The target is flagellar assembly protein H from Microcystis, possibly just one domain of it.

Target sequence: MFGLSDLKQTRVYQEALAEGEERGLERGLERGLERGLERGLEQGLQEGERLVVENLLRVRFGELDSQIQAIISRILQLPPEEFTPLLLHCSKQELLKRFPPEKSPGN

Starting minibinder: MSPEERADLQVLLAAGRMFGALVKNGMSEEDIEVIRNVAIALVRSPRTAREIRRLFREAVERRRR

Structure prediction before any mutation:
């Protein structure tokens, strides 16, 4: 499965890292740049998945209204093999049924 | 690195992991291709878009064996 170590071997990653080193040129930057980038990408993996999911929903349903936006975080709690069929094949109503409003008062 | 470059790398990482997971779990190539196209539309760098296409091809070719 593709992971951070595989990303680090890509030319895109290496060029982004090298660009940061050139712009920084400071001594401390060399020690922390790669680790800072790694930590940011690990923490941002969910952000990357969110961007993909949001754009897919926008393509399918148009603008993301508040109902759909409220369930995106819960959709993302599923692994990709579970949420992708839902995003591709469920209607907006079916998604809202499967992920009812998270604020169910006292129920 | 700029916020835009970081976002591109985040999408690349997410797409690559999604391709692998979806292939492993028998998702159709057509459905995985939708994910590829969504990711490509998000990124600003043509080089990153090319990497997303490469990762898609590698994942799909691995399944076809």
């Amino acid at each position: 499965m593709f992971g951070l170590s595989d990303l680090k071997q890509t030319r895109v990653y290496q060029e982004a890292l090298a660009e940061g080193e050139e712009r920084g040129l400071e001594r401390g930057l060399e020690r922390g740049l790669e680790r800072g980038l790694e930590r940011g990408l690990e923490q941002g993996l969910q952000e990357g998945e969110r961007l993909v999911v949001e754009n897919l929903l926008r393509v399918r349903f148009g603008e993301l209204d508040s109902q759909i936006q409220a369930i995106i975080s819960r959709i993302l709690q599923l692994p990709p093999e579970e949420f992708t069929p839902l995003l591709l094949h469920c209607s907006k109503q079916e998604l809202l049924k499967r992920f009812p409003p998270e604020k169910s008062p006292g129920n | 690195m700029s916020p835009e470059e970081r976002a591109d790398l985040q999408v690349l990482l997410a797409a690559g992991r999604m391709f692998g997971a979806l292939v492993k779990n028998g998702m159709s190539e057509e459905d995985i291709e939708v994910i590829r196209n969504v990711a490509i539309a998000l990124v600003r760098s043509p080089r990153t878009a090319r990497e997303i296409r490469r990762l898609f091809r590698e994942a799909v070719e691995r399944r076809r064996r």

All structures and binding effects here are computed, and would need experiments to confirm them.

## Design 1: M27F

The model says M27F leaves the interface about as strong as before. The binder's Met27 sits in the loop after helix 1, against the target's Pro85. Phenylalanine keeps that contact and also reaches target Glu81 and Thr84, while binder Leu13 loses target Gly3. The broader contact brings no net gain, so the starting design remains the running best.

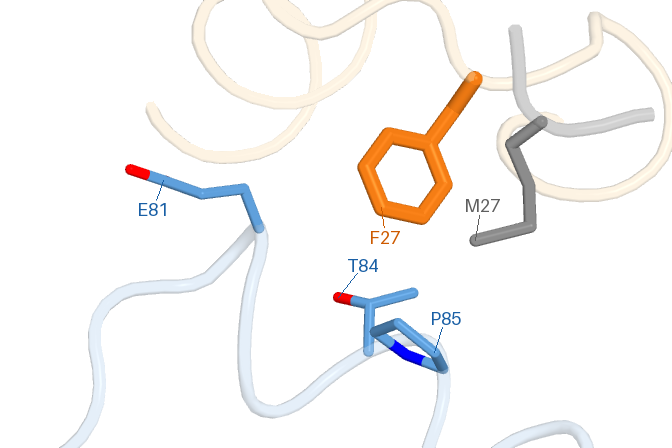
M27F beside target Glu81, Thr84 and Pro85, with the old side chain gray, the new one orange and target residues blue. These views use one predicted model apiece and draw its polar contacts as dashes; the discussion ignores those that don't recur across predictions.

## Design 2: E5K+N25H+D31Q

Scoring E5K+N25H+D31Q predicts much poorer binding. On the binder, Lys5 turns a like-charge pairing with target Glu19 into a salt bridge, and His25 hydrogen bonds to the backbone of target Glu81. Gln31, however, keeps only target Leu88, giving up the hydrogen bond from Asp31 to target His89. That loss may matter, but the substitutions cannot be judged separately here.

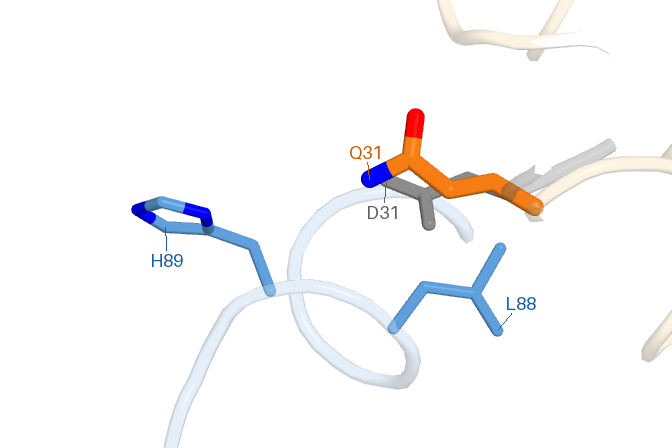
D31Q with target Leu88 and His89.

## Design 3: E51D

The predicted effect of E51D on binding, judged against the running best, is a large reduction. Glu51, in binder helix 3, lies against target Thr10 and Val12. The shorter aspartate keeps Thr10 and hydrogen bonds to the backbone of target Arg11, but loses Val12. Binder Leu13 also loses target Phe2. Since the charge is unchanged, reach may be what matters.

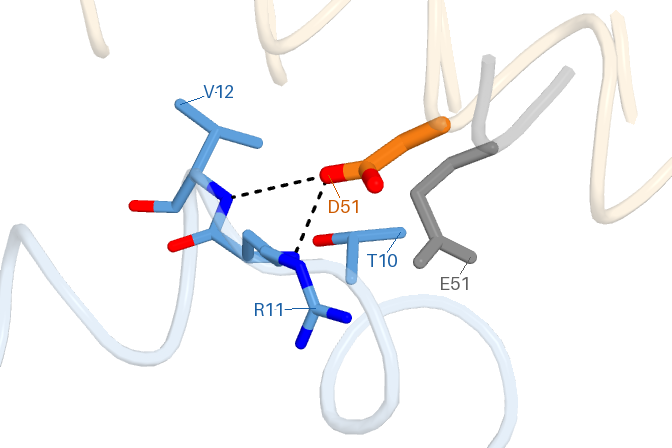
E51D with target Thr10, Arg11 and Val12.

## Design 4: R6H

The model says R6H greatly weakens the interface. Arg6, in binder helix 1, has no consistent contact with the target, yet with histidine there the binder cannot be placed reliably. Contacts do not explain this result.

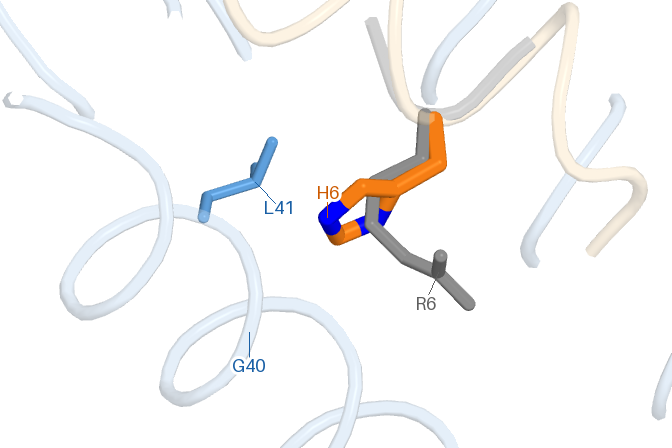
R6H with target Gly40 and Leu41.

## Design 5: L55A

Scoring L55A suggests far poorer binding. The binder's Leu55, in helix 3, rests against target Phe2, and the alanine variant has no dependable bound arrangement. Trimming leucine to a methyl group probably removes hydrophobic cover for that ring, and might also loosen the binder's own fold.

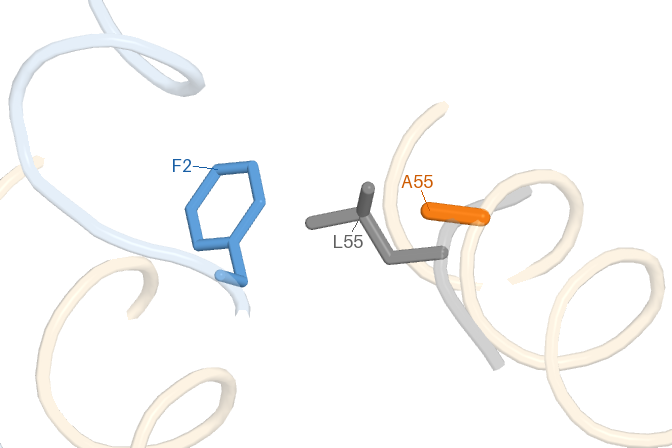
L55A laid onto the earlier design's pose, with target Phe2.

## Design 6: L9I

For L9I, the computed effect is a steep reduction in binding. Leu9, in binder helix 1, nestles against target Val12 and Tyr13, whereas the position of the isoleucine variant on the target is uncertain. Isoleucine is just as greasy but branches closer to the backbone, so shape may count for more than hydrophobicity alone.

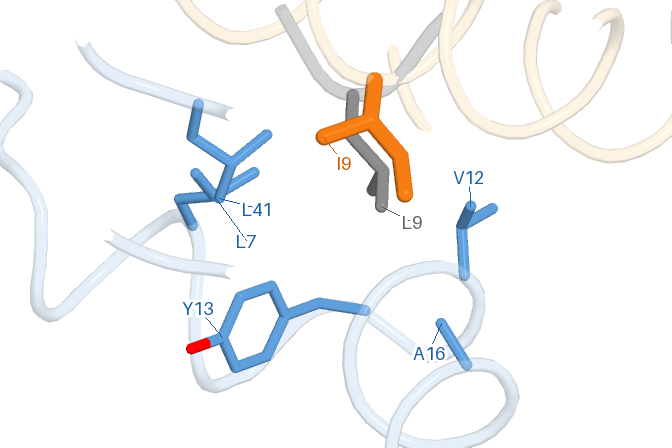
L9I with target Leu7, Val12, Tyr13, Ala16 and Leu41.

## Design 7: E5D+L12R+R47L

The model says E5D+L12R+R47L weakens the interface severely, leaving no trustworthy complex. Binder position 5 stays acidic, position 12 puts a charge where leucine met target Leu7, and position 47 can no longer form its salt bridge with target Glu15. Either of the latter changes could plausibly hurt, but neither is tested alone.

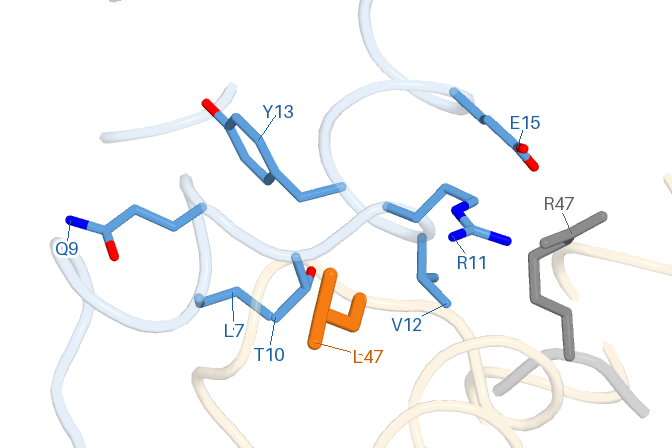
R47L laid onto the earlier design's pose, with target residues including Val12 and Glu15.

## Design 8: L9V+M18A+R47H

Scoring L9V+M18A+R47H predicts much poorer binding, and the binder's placement is unreliable. Valine brings early branching to binder position 9, as isoleucine did. Alanine removes the long side chain that touched target Val52 and Phe83, and histidine is a poor stand-in for arginine opposite target Glu15. The blame cannot be divided among them.

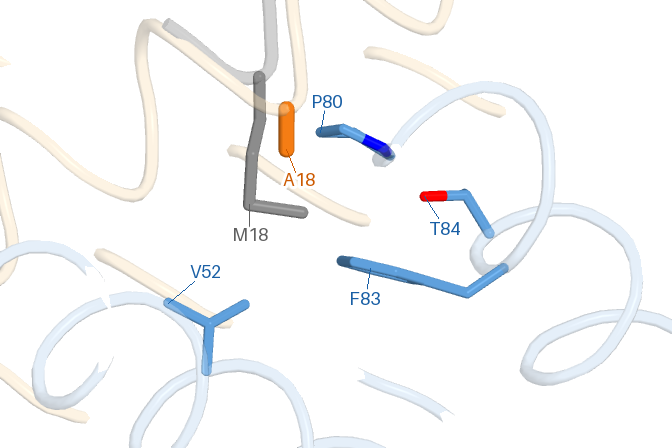
M18A laid onto the earlier design's pose, with target Val52, Pro80, Phe83 and Thr84.

## Design 9: G20D

Judged against the running best, the predicted effect of G20D on binding is an improvement. Gly20, in binder helix 1, has no lasting target contact. Aspartate reaches target Met1 and Phe2 and hydrogen bonds to the Phe2 backbone, although binder Leu22 loses target Thr84. A short carboxylate plausibly suits the exposed backbone at the start of the target chain. This becomes the running best.

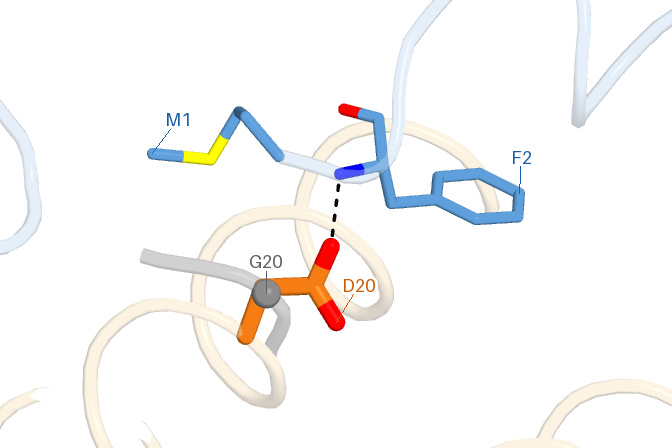
G20D with target Met1 and Phe2.

## Design 10: A14K

The model says A14K sharply weakens the interface. The binder's Ala14, in helix 1, sits against target Gly48 and Glu49, and the lysine variant finds no convincing fit. Lysine could in principle pair with Glu49, but a glycine lets helices approach closely, and there is probably no room for a long side chain.

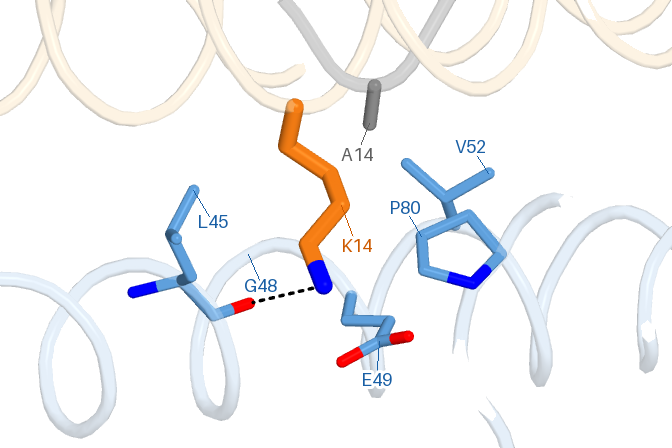
A14K with target Leu45, Gly48, Glu49, Val52 and Pro80.

## Design 11: V34F+V38I+E51R

Scoring V34F+V38I+E51R suggests poorer binding. In binder helix 2, Phe34 adds target Leu56, Val59 and Arg60 to its Leu88 contact, while Ile38 adds Val59 but loses the backbone hydrogen bond to target Asn55. Binder Arg51 forms a salt bridge with target Glu19. The binder also shifts, losing touch with target Leu37 and loosening around Val12. The new contacts may come at the cost of the overall fit, so the G20D design stays.

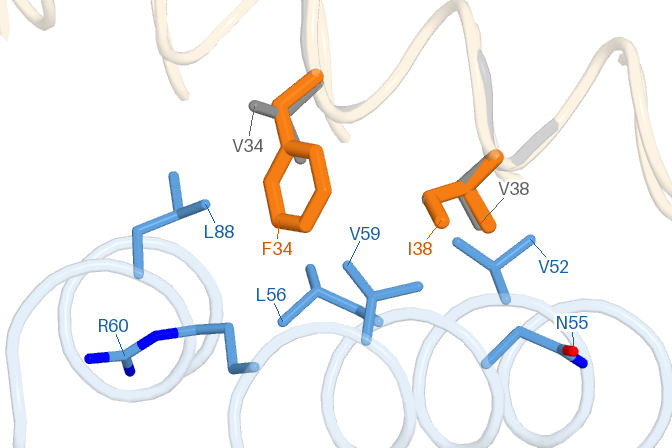
V38I and V34F, with the old binder laid onto the new pose, beside target Val52, Asn55, Leu56, Val59, Arg60 and Leu88.

## Design 12: D20E

The computed effect of D20E is a large reduction in binding. The binder's Glu20 still touches target Met1 and Phe2, and now hydrogen bonds to the backbone of both. Elsewhere, binder Leu22 gains target Thr84 and Leu88, while binder Met18 loses target Glu49. These contacts do not readily explain so large a drop, and Asp20 is retained.

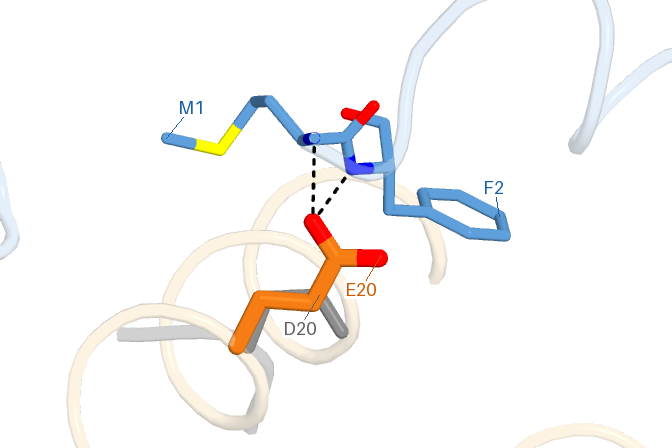
D20E with target Met1 and Phe2.

## Design 13: M27Q

The model says M27Q strengthens the interface. Glutamine keeps the binder loop against target Pro85 and adds a hydrogen bond to target Thr84. Nearby, binder Lys24 gains a salt bridge with target Glu81, which binder Asn25 now touches too. Since phenylalanine made no real difference here, a polar partner for Thr84 seems more useful than bulk. The running best now carries G20D+M27Q.

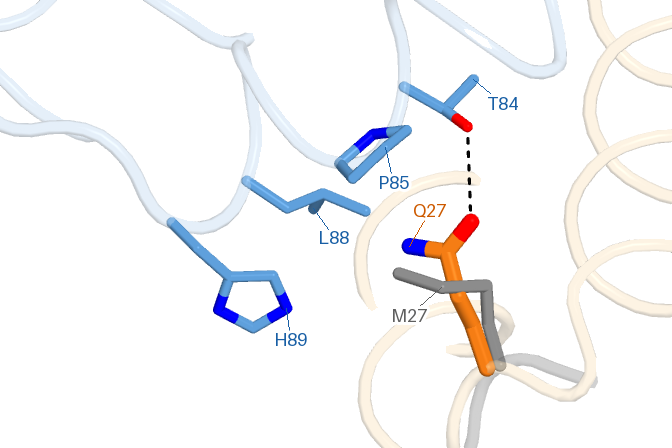
M27Q with target Thr84, Pro85, Leu88 and His89.

## Design 14: Q10N+G16N+R17A

Scoring Q10N+G16N+R17A predicts better binding. All lie in binder helix 1. Asn10 stays against target Gly44 and adds a hydrogen bond to target Glu47, while Asn16 has no regular partner. Ala17 only grazes the target, giving up arginine's salt bridge with target Glu49. Contacts with target Leu7 and Leu37 also go, as does binder Glu5's like-charge approach to target Glu19. The new hydrogen bond may help, but credit belongs to the set, which joins the running best.

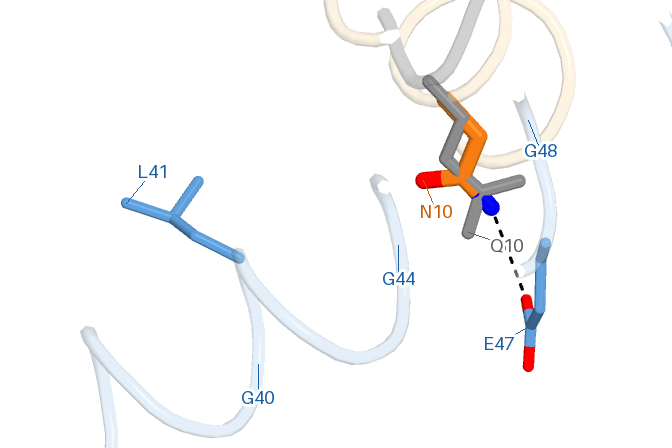
Q10N with target Gly40, Leu41, Gly44, Glu47 and Gly48.

## Design 15: A14L+I35Y+L42D

Against the running best, the expected effect of A14L+I35Y+L42D is a large reduction in binding, with no reliable placement. Binder position 14 again gains bulk facing target Gly48, and tyrosine enlarges a residue that only brushed target Leu56 and Leu88. Aspartate puts a charge where binder Leu42 met target Leu51, Val52 and Asn55. Crowding and a buried charge are both plausible causes, though neither is isolated.

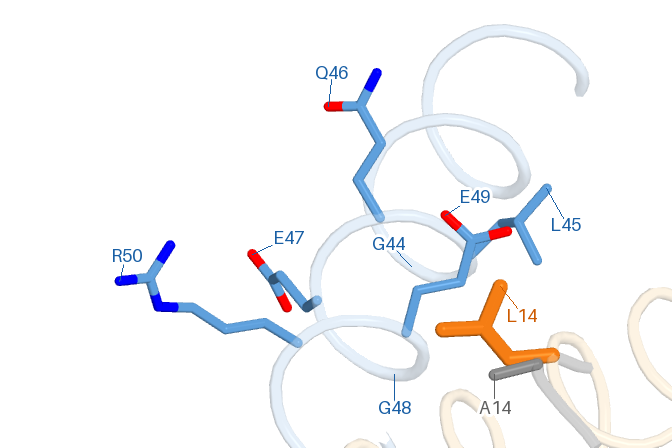
A14L laid onto the earlier design's pose, with the target stretch from Gly44 to Arg50.

## Design 16: N25H

The model says N25H greatly weakens the interface. Asn25, at the end of binder helix 1, hydrogen bonds to the backbone of target Glu81. Histidine still touches Glu81 but loses that bond, and binder Asp31 sits less snugly against target His89. His25 did make the bond in Design 2, which also fared badly, so the ring's fit may matter beyond the bond itself.

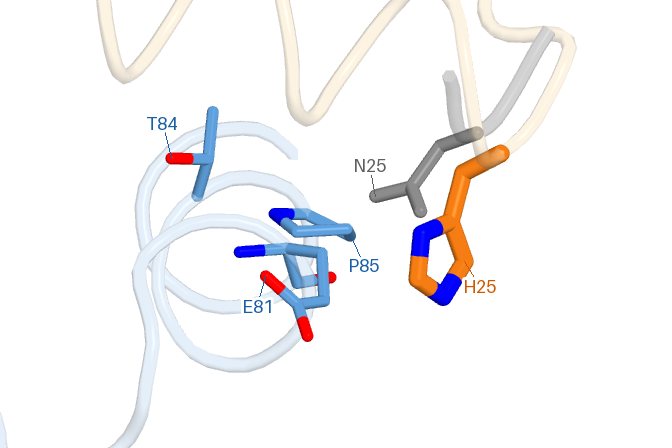
N25H with target Glu81, Thr84 and Pro85.

## Design 17: A41G

Scoring A41G suggests essentially unchanged binding. Ala41, in binder helix 2, only skims target Asn55, and glycine loses even that. Binder Asp31 also loses some contact with target His89. The methyl group appears to contribute little, but removing it gains nothing, so the running best keeps alanine.

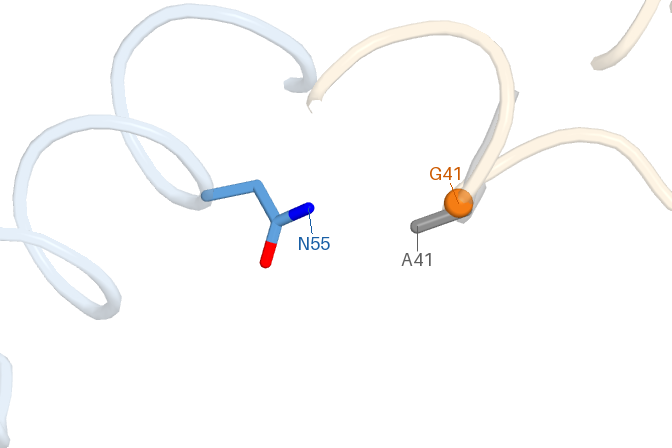
A41G with target Asn55.

## Design 18: D31R

The predicted effect of D31R on binding is a large reduction. Like the binder's Asp31, arginine touches target Leu88 and His89 and hydrogen bonds to His89. The losses lie elsewhere: binder Met18 leaves target Glu49, Gln27 leaves Pro85, and Val38 loses its backbone hydrogen bond to Asn55. A longer side chain may keep its local partners only by unsettling the rest of the interface.

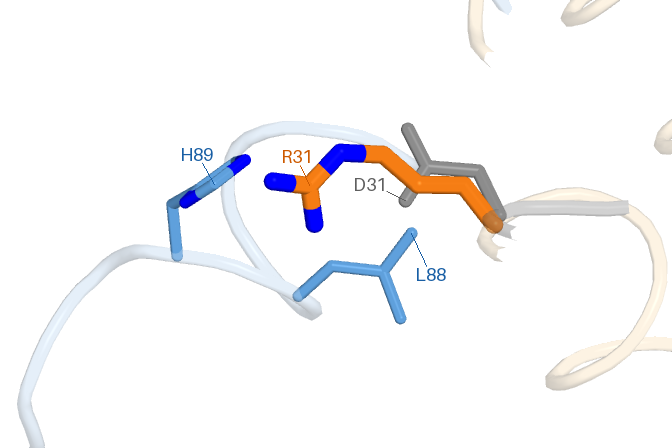
D31R, with the old binder laid onto the new pose, beside target Leu88 and His89.

## What the predictions favor

The best overall is Design 14, carrying Q10N+G16N+R17A+G20D+M27Q. It is predicted to bind far better than the start, with a confidently modelled interface.

Final sequence: MSPEERADLNVLLAANAMFDALVKNGQSEEDIEVIRNVAIALVRSPRTAREIRRLFREAVERRRR

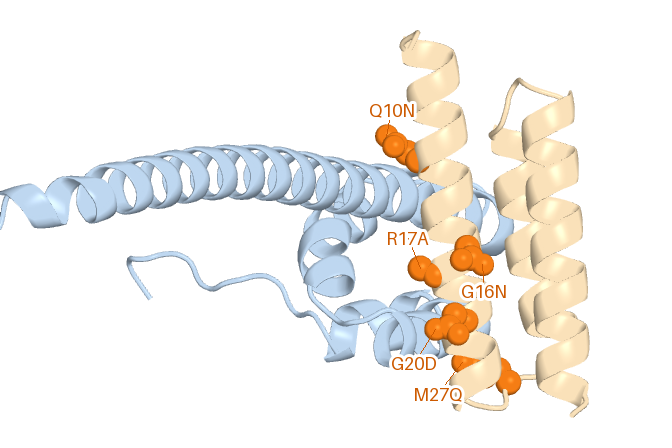
The whole final complex, with the target pale blue, the binder pale orange and side chains that differ from the start as orange spheres.

The predictions favor a hydrophobic center with well-fitted polar residues around it. Binder Val11, Met18, Val38 and Leu42 cover the target patch around Leu51, Val52, Leu56 and Phe83. Binder Leu13, Leu22 and Val34 extend that cover to target Leu45, Thr84 and Leu88. Opposite target Gly48, binder position 14 appears to need something as small as alanine.

At the edges, the favored hydrogen bonds run from binder Asn10 to target Glu47, Asn25 to the Glu81 backbone, Gln27 to Thr84, and Asp31 to His89. Aspartate is also favored at binder position 20, though its role is uncertain: in the final complex it lies near the like-charged target Glu81, and no longer against Met1 and Phe2. Binder Arg6, Leu9, Glu51 and Leu55 are worth keeping although they make no steady contact in that complex, since replacing each alone sharply lowered predicted binding in the starting design.

The predictions argue against bulk at binder position 14, histidine at 25, longer side chains in place of Asp20 or Asp31 and, more tentatively, charge in the hydrophobic center. Extra contacts or salt bridges are not enough when the rest of the binder fits less well.